# Editing a minibinder against a YjeF C-terminal domain-containing protein

The target is a YjeF C-terminal domain-containing protein from Paraphotobacterium marinum.

Target sequence: MDTIVIGPGLGRNSWGTNVWNEVKKSKIKKVIDADALYFLSKENMTKEDCILTPHLMEASRLLNIPKIDIQHSPIESLKKLTKKYNAKVVLKGAGSLLADSKENIYCTGLSEPAMASAGFGDVLSGITGGLISQGMDADDALKLAVYLHVFISKKIVKESNKRVLLASDLLVELQRNIF

Starting binder: RRRRRRRSGSVDGNEVAVRMNRRQLRNVVSFLLAYDDDGDVALDVEEEEDGDTFTLFISSDGKDNDTENVFFVLERR

All structures and binding effects here are computed rather than measured, and may be mistaken.

## Step 1: Val18 to Tyr, Arg19 to Asn, Asp38 to Gln, Phe72 to His

Does binding get worse or better with these edits to the binder?

Prediction: Far worse, most likely.

Originally, binder Val18 rests against target Asp140 and Leu144, and binder Phe72 pairs its backbone with target Cys107. Binder Arg19 forms salt bridges with target Asp137 and Asp140, as binder Asp38 does with target Lys158. Neutral amides cannot keep those bridges, but the variant has no reliable placement, so the cause is uncertain. The starting binder remains the current lead.

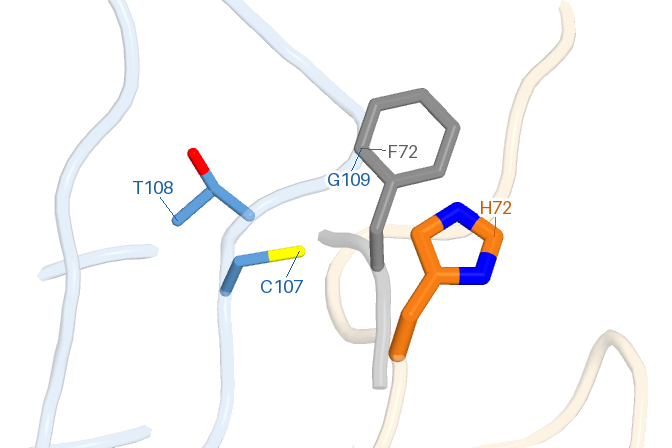
Phe72 to His, with the old side chain gray, the new one orange, and target Cys107, Thr108 and Gly109 blue. Throughout, dashed lines are the polar contacts of just the one model drawn; the text goes by what most predictions agree on, which may be fewer bonds.

## Step 2: Val16 to Tyr

Does Val16 to Tyr reduce the binder's affinity?

Prediction: Yes, affinity seems to decrease.

On the binder's second strand, valine touches target Lys143. Tyrosine adds a hydrogen bond to that residue's backbone and reaches target Tyr106, which loses contact with binder Phe71. The larger ring may compete with existing packing. The edit is dropped.

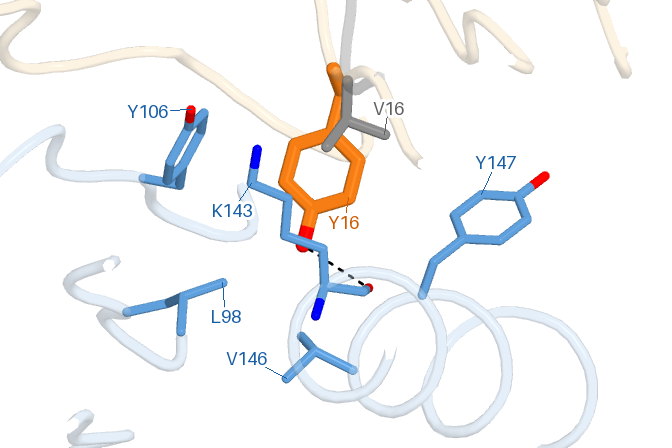
Val16 to Tyr near target Tyr106, Lys143 and Tyr147.

## Step 3: Phe71 to Arg, Phe72 to Leu, Glu75 to Thr, Arg77 to Glu

What is the verdict on these edits?

Prediction: Roughly neutral.

Binder Phe71 fills a largely nonpolar patch including target Leu98, Tyr106, Val146 and Tyr147. Arginine leaves it, but binder Leu72 takes over some of its contacts, perhaps compensating. Likewise, the salt bridge to target Lys79 passes from binder position 75 to 77, while the one to target Glu103 disappears. The current lead stays.

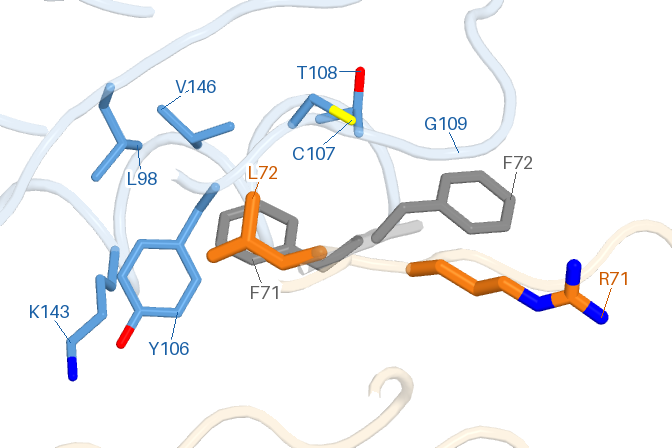
Phe71 to Arg and Phe72 to Leu near target Tyr106, Cys107, Thr108 and Lys143.

## Step 4: Asp37 to Asn, Glu75 to Met

Would you expect this pair to loosen the binder's hold?

Prediction: No, the hold is about unchanged.

In a binder loop, Asn37 gives up a salt bridge to target Lys155 but replaces a like-charge approach to target Glu159 with a hydrogen bond, possibly an even trade. Binder Met75 loses the bridge to target Lys79 and keeps its contacts with target Ile105. Neither edit is kept.

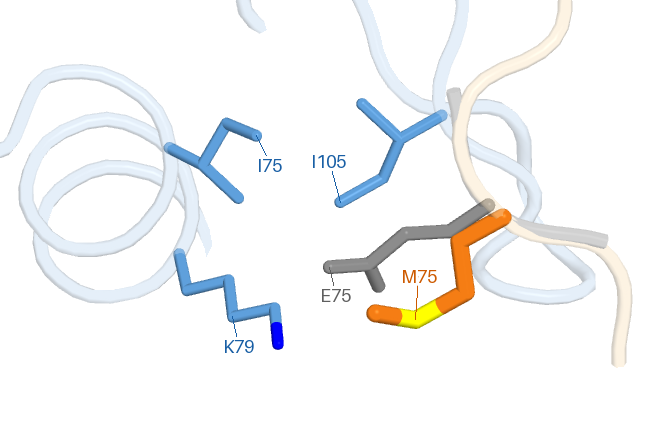
Glu75 to Met near target Ile75, Lys79 and Ile105.

## Step 5: Tyr35 to Asn, Glu75 to Tyr

Do these edits sacrifice binding strength?

Prediction: No, strength improves.

On the binder's helix, Asn35 still lies against target Phe151 and Lys155, hydrogen bonding to that lysine where tyrosine bonds to target Glu173. Binder Tyr75 gives up the bridge to target Lys79 but retains packing and backbone pairing with target Ile105. These contacts do not clearly explain the gain. Both edits enter the current lead.

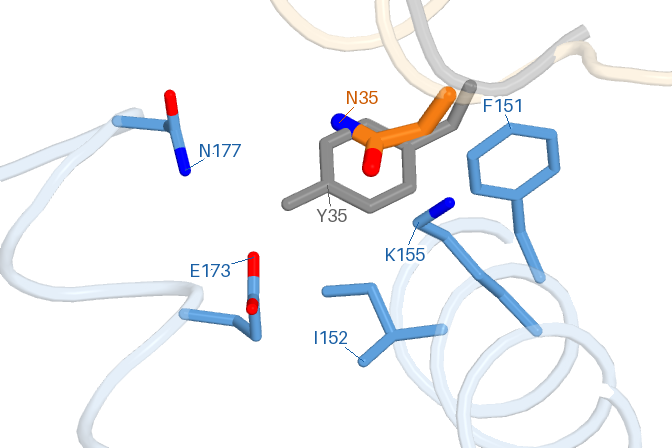
Tyr35 to Asn near target Phe151, Lys155 and Glu173.

## Step 6: Tyr75 to Glu

Would the Tyr75 to Glu variant bind more weakly than the current lead, or more strongly?

Prediction: More weakly, most likely.

This reversal restores the salt bridge to target Lys79 and preserves the contacts with target Ile105. As a lone edit, it shows that the tyrosine contributes. Perhaps a ring suits the nonpolar isoleucine better, while the bridge repays little of the cost of shedding water. Binder Tyr75 stays.

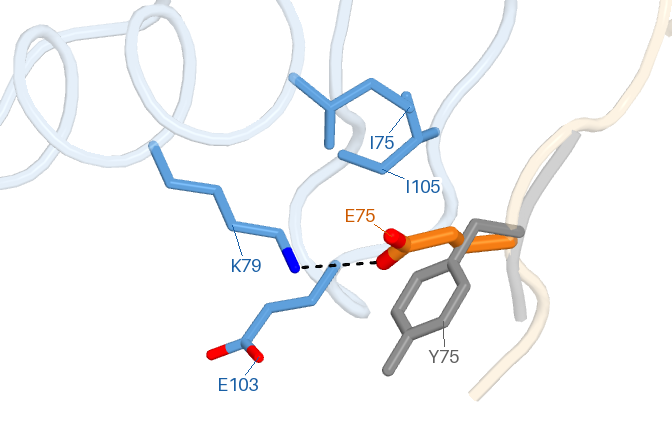
Tyr75 to Glu near target Lys79, Glu103 and Ile105.

## Step 7: Asp36 to Met, Phe72 to Thr

Can you tell whether binding gets worse or better here?

Prediction: Worse, most likely.

Binder Met36 settles against target Phe151, which aspartate only grazes, but neighboring binder Asp37 and Asp38 lose their salt bridges. Binder Thr72 keeps the backbone bond to target Cys107 without the ring's packing against target Thr108 and Gly109. Either loss could outweigh the new contact. Both edits are dropped.

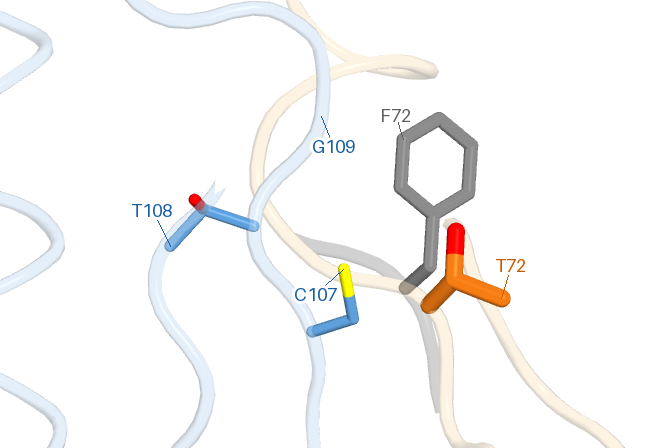
Phe72 to Thr near target Cys107, Thr108 and Gly109.

## Step 8: Val16 to Leu, Arg23 to Gln, Asp38 to Leu, Ile58 to Tyr

Does this combination reduce affinity?

Prediction: Yes, affinity seems to fall sharply.

In the current lead, binder Val16 and Ile58 touch target Lys143 and Tyr147 respectively, binder Asp38 pairs with target Lys158, and binder Arg23 skims target Gln134. Crowding and a lost charge pair are plausible causes, but no dependable complex emerges to check. The current lead stands.

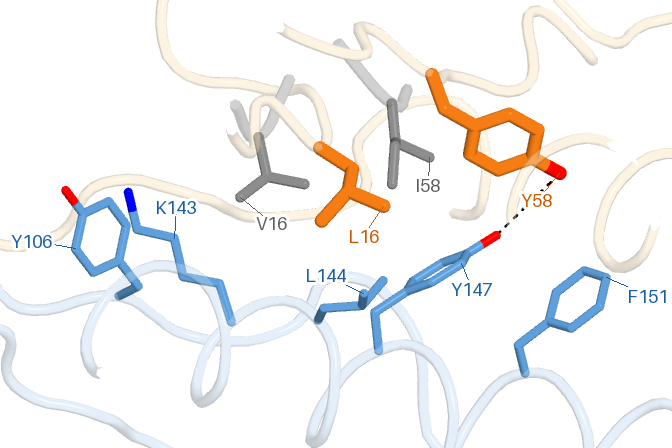
Val16 to Leu and Ile58 to Tyr near target Tyr106, Lys143 and Tyr147.

## Step 9: Arg23 to Leu, Leu32 to Ala, Asn69 to Tyr, Phe72 to Ala

What is your verdict on this set?

Prediction: Strongly detrimental.

Binder Arg23 and Asn69 only brush the target. Binder Leu32, however, nestles against target Tyr147 and Phe151, and binder Phe72 against target Thr108 and Gly109. Alanines probably leave gaps there, though the variant's position is too uncertain to say. Nothing carries forward.

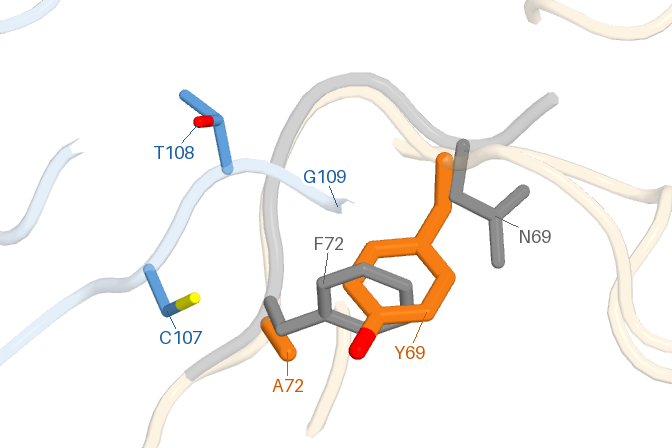
Phe72 to Ala and Asn69 to Tyr near target Cys107, Thr108 and Gly109.

## Step 10: Phe71 to Met

Would you expect Phe71 to Met to loosen the hold?

Prediction: No, it tightens it.

Methionine keeps the ring's contacts with target Tyr106, Lys143 and Tyr147, and exchanges target Thr108 and Val146 for Leu98. Binder Val70 also gains target Phe151. A flexible nonpolar chain may fit this patch between the target's strands and helix better than a rigid ring. Met71 joins the current lead.

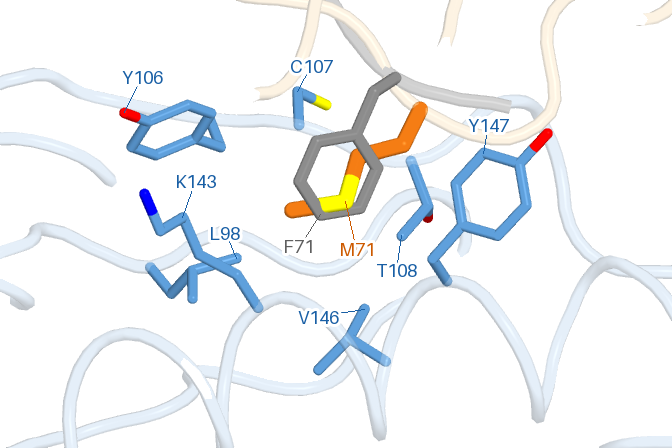
Phe71 to Met near target Leu98, Tyr106, Lys143 and Tyr147.

## Step 11: Ala17 to Glu, Val28 to Leu, Phe72 to Pro, Arg77 to Lys

Do these edits sacrifice binding strength?

Prediction: Yes, strength is lost.

Binder Leu28 extends beyond target Leu144 to Leu148 and Ile178, but binder Glu17 loses the hydrogen bond to target Lys143, and binder Lys77 lets go of target Glu103 and Asn104. Binder Pro72 no longer pairs with target Cys107, plausibly because proline has no backbone NH to donate. The set is discarded.

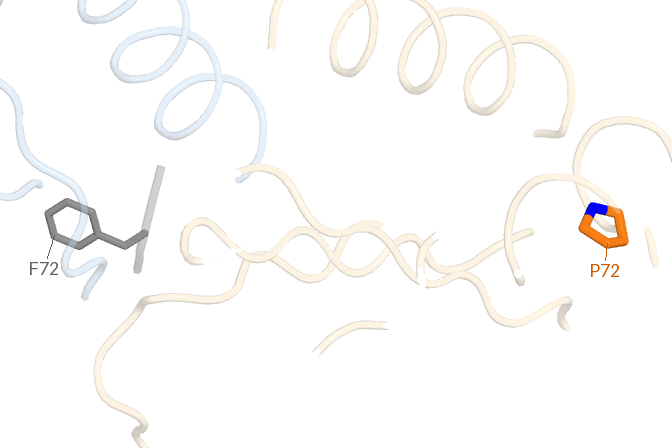
Phe72 to Pro, with the old binder laid onto the new pose and no target residue near enough to draw.

## Step 12: Ala17 to Ser, Asn35 to Ala, Met71 to Asp, Phe72 to Asp

Would this variant bind more weakly than the current lead, or more strongly?

Prediction: More weakly, most likely.

Binder Ser17 and Ala35 preserve their predecessors' contacts. Both aspartates, however, disengage, abandoning the patch around target Tyr106 and the pairing with target Cys107, and the binder shifts. Burying negative charges on that surface is probably costly. The current lead is unchanged.

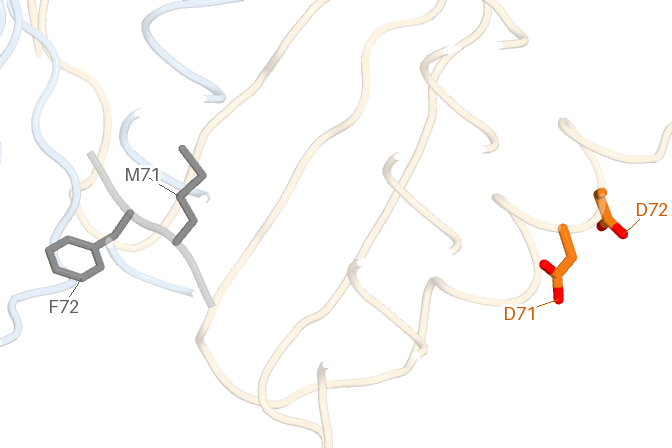
Met71 to Asp and Phe72 to Asp, with the old binder laid onto the new pose and no target residue near enough to draw.

## Step 13: Met71 to His, Arg77 to Asn

Does binding get worse or better with this pair?

Prediction: Worse, most likely.

The more polar His71 leaves methionine's patch, and the binder loses backbone bonds to target Cys107 and Gly109. Binder Asn77 trades target Glu103 and Asn104 for a hydrogen bond to target Lys79. Binder Phe72 picks up target Tyr106 and Val146, apparently without making up the difference. Neither edit stays.

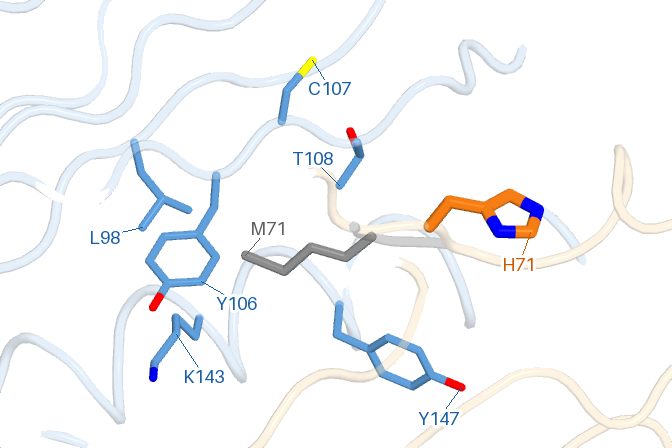
Met71 to His near target Leu98, Tyr106, Cys107 and Tyr147.

## Step 14: Val18 to Pro, Phe31 to Met, Leu32 to Asp, Asn35 to Leu

Do these edits reduce affinity?

Prediction: Yes, affinity seems to drop greatly.

In the current lead, binder Phe31 spans a surface including target Leu148, Phe151, Ile152 and Ile178, with binder Leu32 and Asn35 also meeting target Phe151. Aspartate would bring charge into this cluster, and proline could distort the strand where binder Val18 meets target Asp140 and Leu144. Without a trustworthy placement, these remain guesses. The current lead stays.

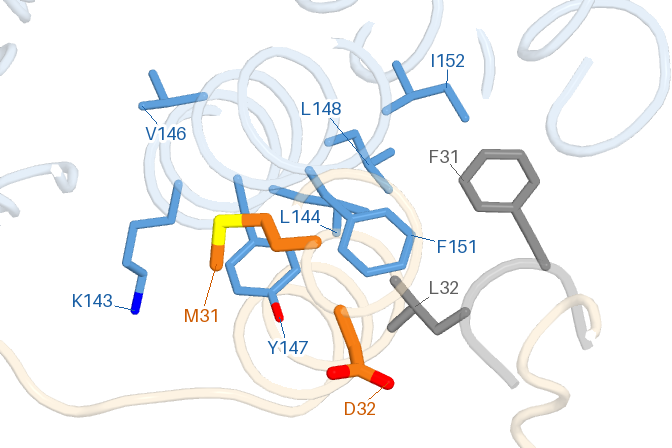
Phe31 to Met and Leu32 to Asp, with the variant laid onto the earlier pose, near target Tyr147, Leu148 and Phe151.

## Step 15: Ala17 to Pro, Gln24 to Arg, Ser60 to Glu, Phe72 to Arg

What is the verdict on this combination?

Prediction: Beneficial.

On the binder's helix, Arg24 keeps glutamine's hydrogen bond to target Gln134 and adds packing there and on target Leu131 and Met136, likely helped by its long hydrocarbon stem. Binder Glu60 hydrogen bonds to target Tyr147, where serine has no lasting contact. Binder Pro17 adds contact with target Tyr106, and binder Arg72 preserves backbone pairing with target Cys107. No edit can take sole credit, and all enter the current lead.

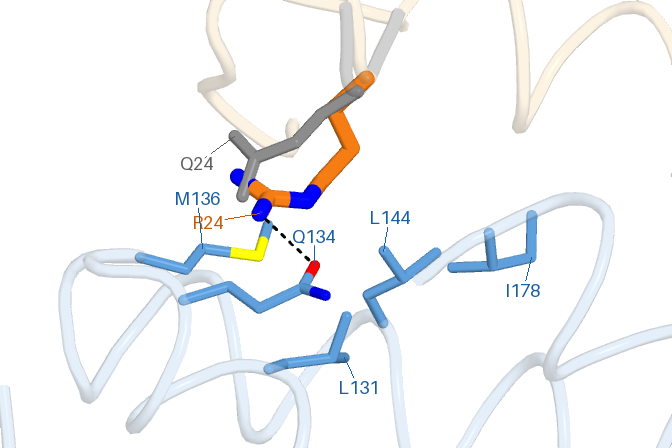
Gln24 to Arg near target Leu131, Gln134 and Met136.

## Step 16: Tyr75 to Glu

Would you expect Tyr75 to Glu to loosen the hold in this new setting?

Prediction: Yes, it loosens.

This time glutamate finds no stable partner, losing tyrosine's packing and backbone bond with target Ile105. The binder shifts, and its Glu60 leaves target Tyr147. The tyrosine may help anchor the strand's end, and it stays.

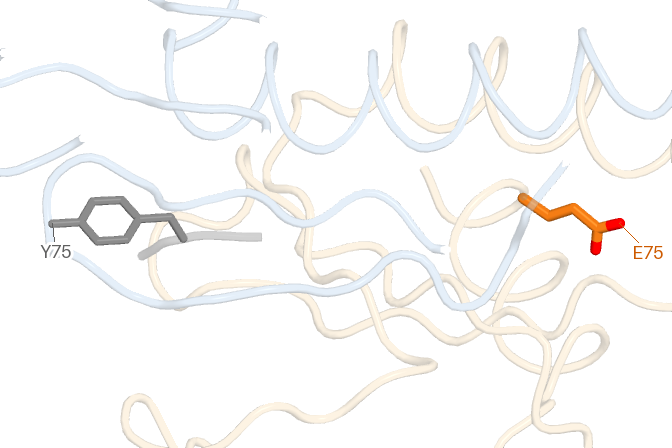
Tyr75 to Glu, with the old binder laid onto the new pose and no target residue near enough to draw.

## What this target wants from a binder

The best design comes from step 15 and is predicted to bind far better than the start. It carries Ala17 to Pro, Gln24 to Arg, Tyr35 to Asn, Ser60 to Glu, Phe71 to Met, Phe72 to Arg and Glu75 to Tyr.

Final binder: RRRRRRRSGSVDGNEVPVRMNRRRLRNVVSFLLANDDDGDVALDVEEEEDGDTFTLFISEDGKDNDTENVMRVLYRR

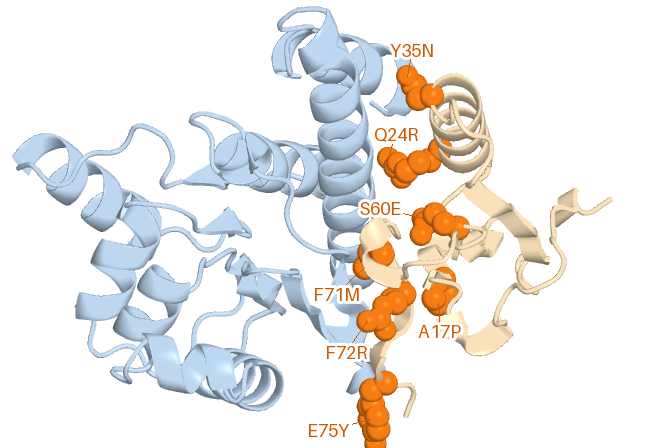
The final complex, with the target pale blue, the binder pale orange and side chains that differ from the start as orange spheres.

The predictions favor backbone pairing from binder positions 70 to 75 to target Gly109, Cys107 and Ile105. Lone edits support flexible, nonpolar methionine over phenylalanine at binder position 71, tyrosine over glutamate at 75, and compact valine over tyrosine at 16.

The favored design also keeps nonpolar binder Val28, Phe31, Leu32 and Ile58 against the surface around target Leu144, Tyr147 and Phe151. Complementary charges flank it: binder Arg19 faces target aspartates, and binder Asp37 and Asp38 face target lysines. Binder Pro17, Arg24, Glu60 and Arg72 are supported only as a group.

Combined edits suggest avoiding aspartate at binder positions 71 and 72, proline at 72, and a small or charged residue at 32. Above all, an added contact or salt bridge does not guarantee better predicted binding, especially when existing packing or backbone pairing is lost.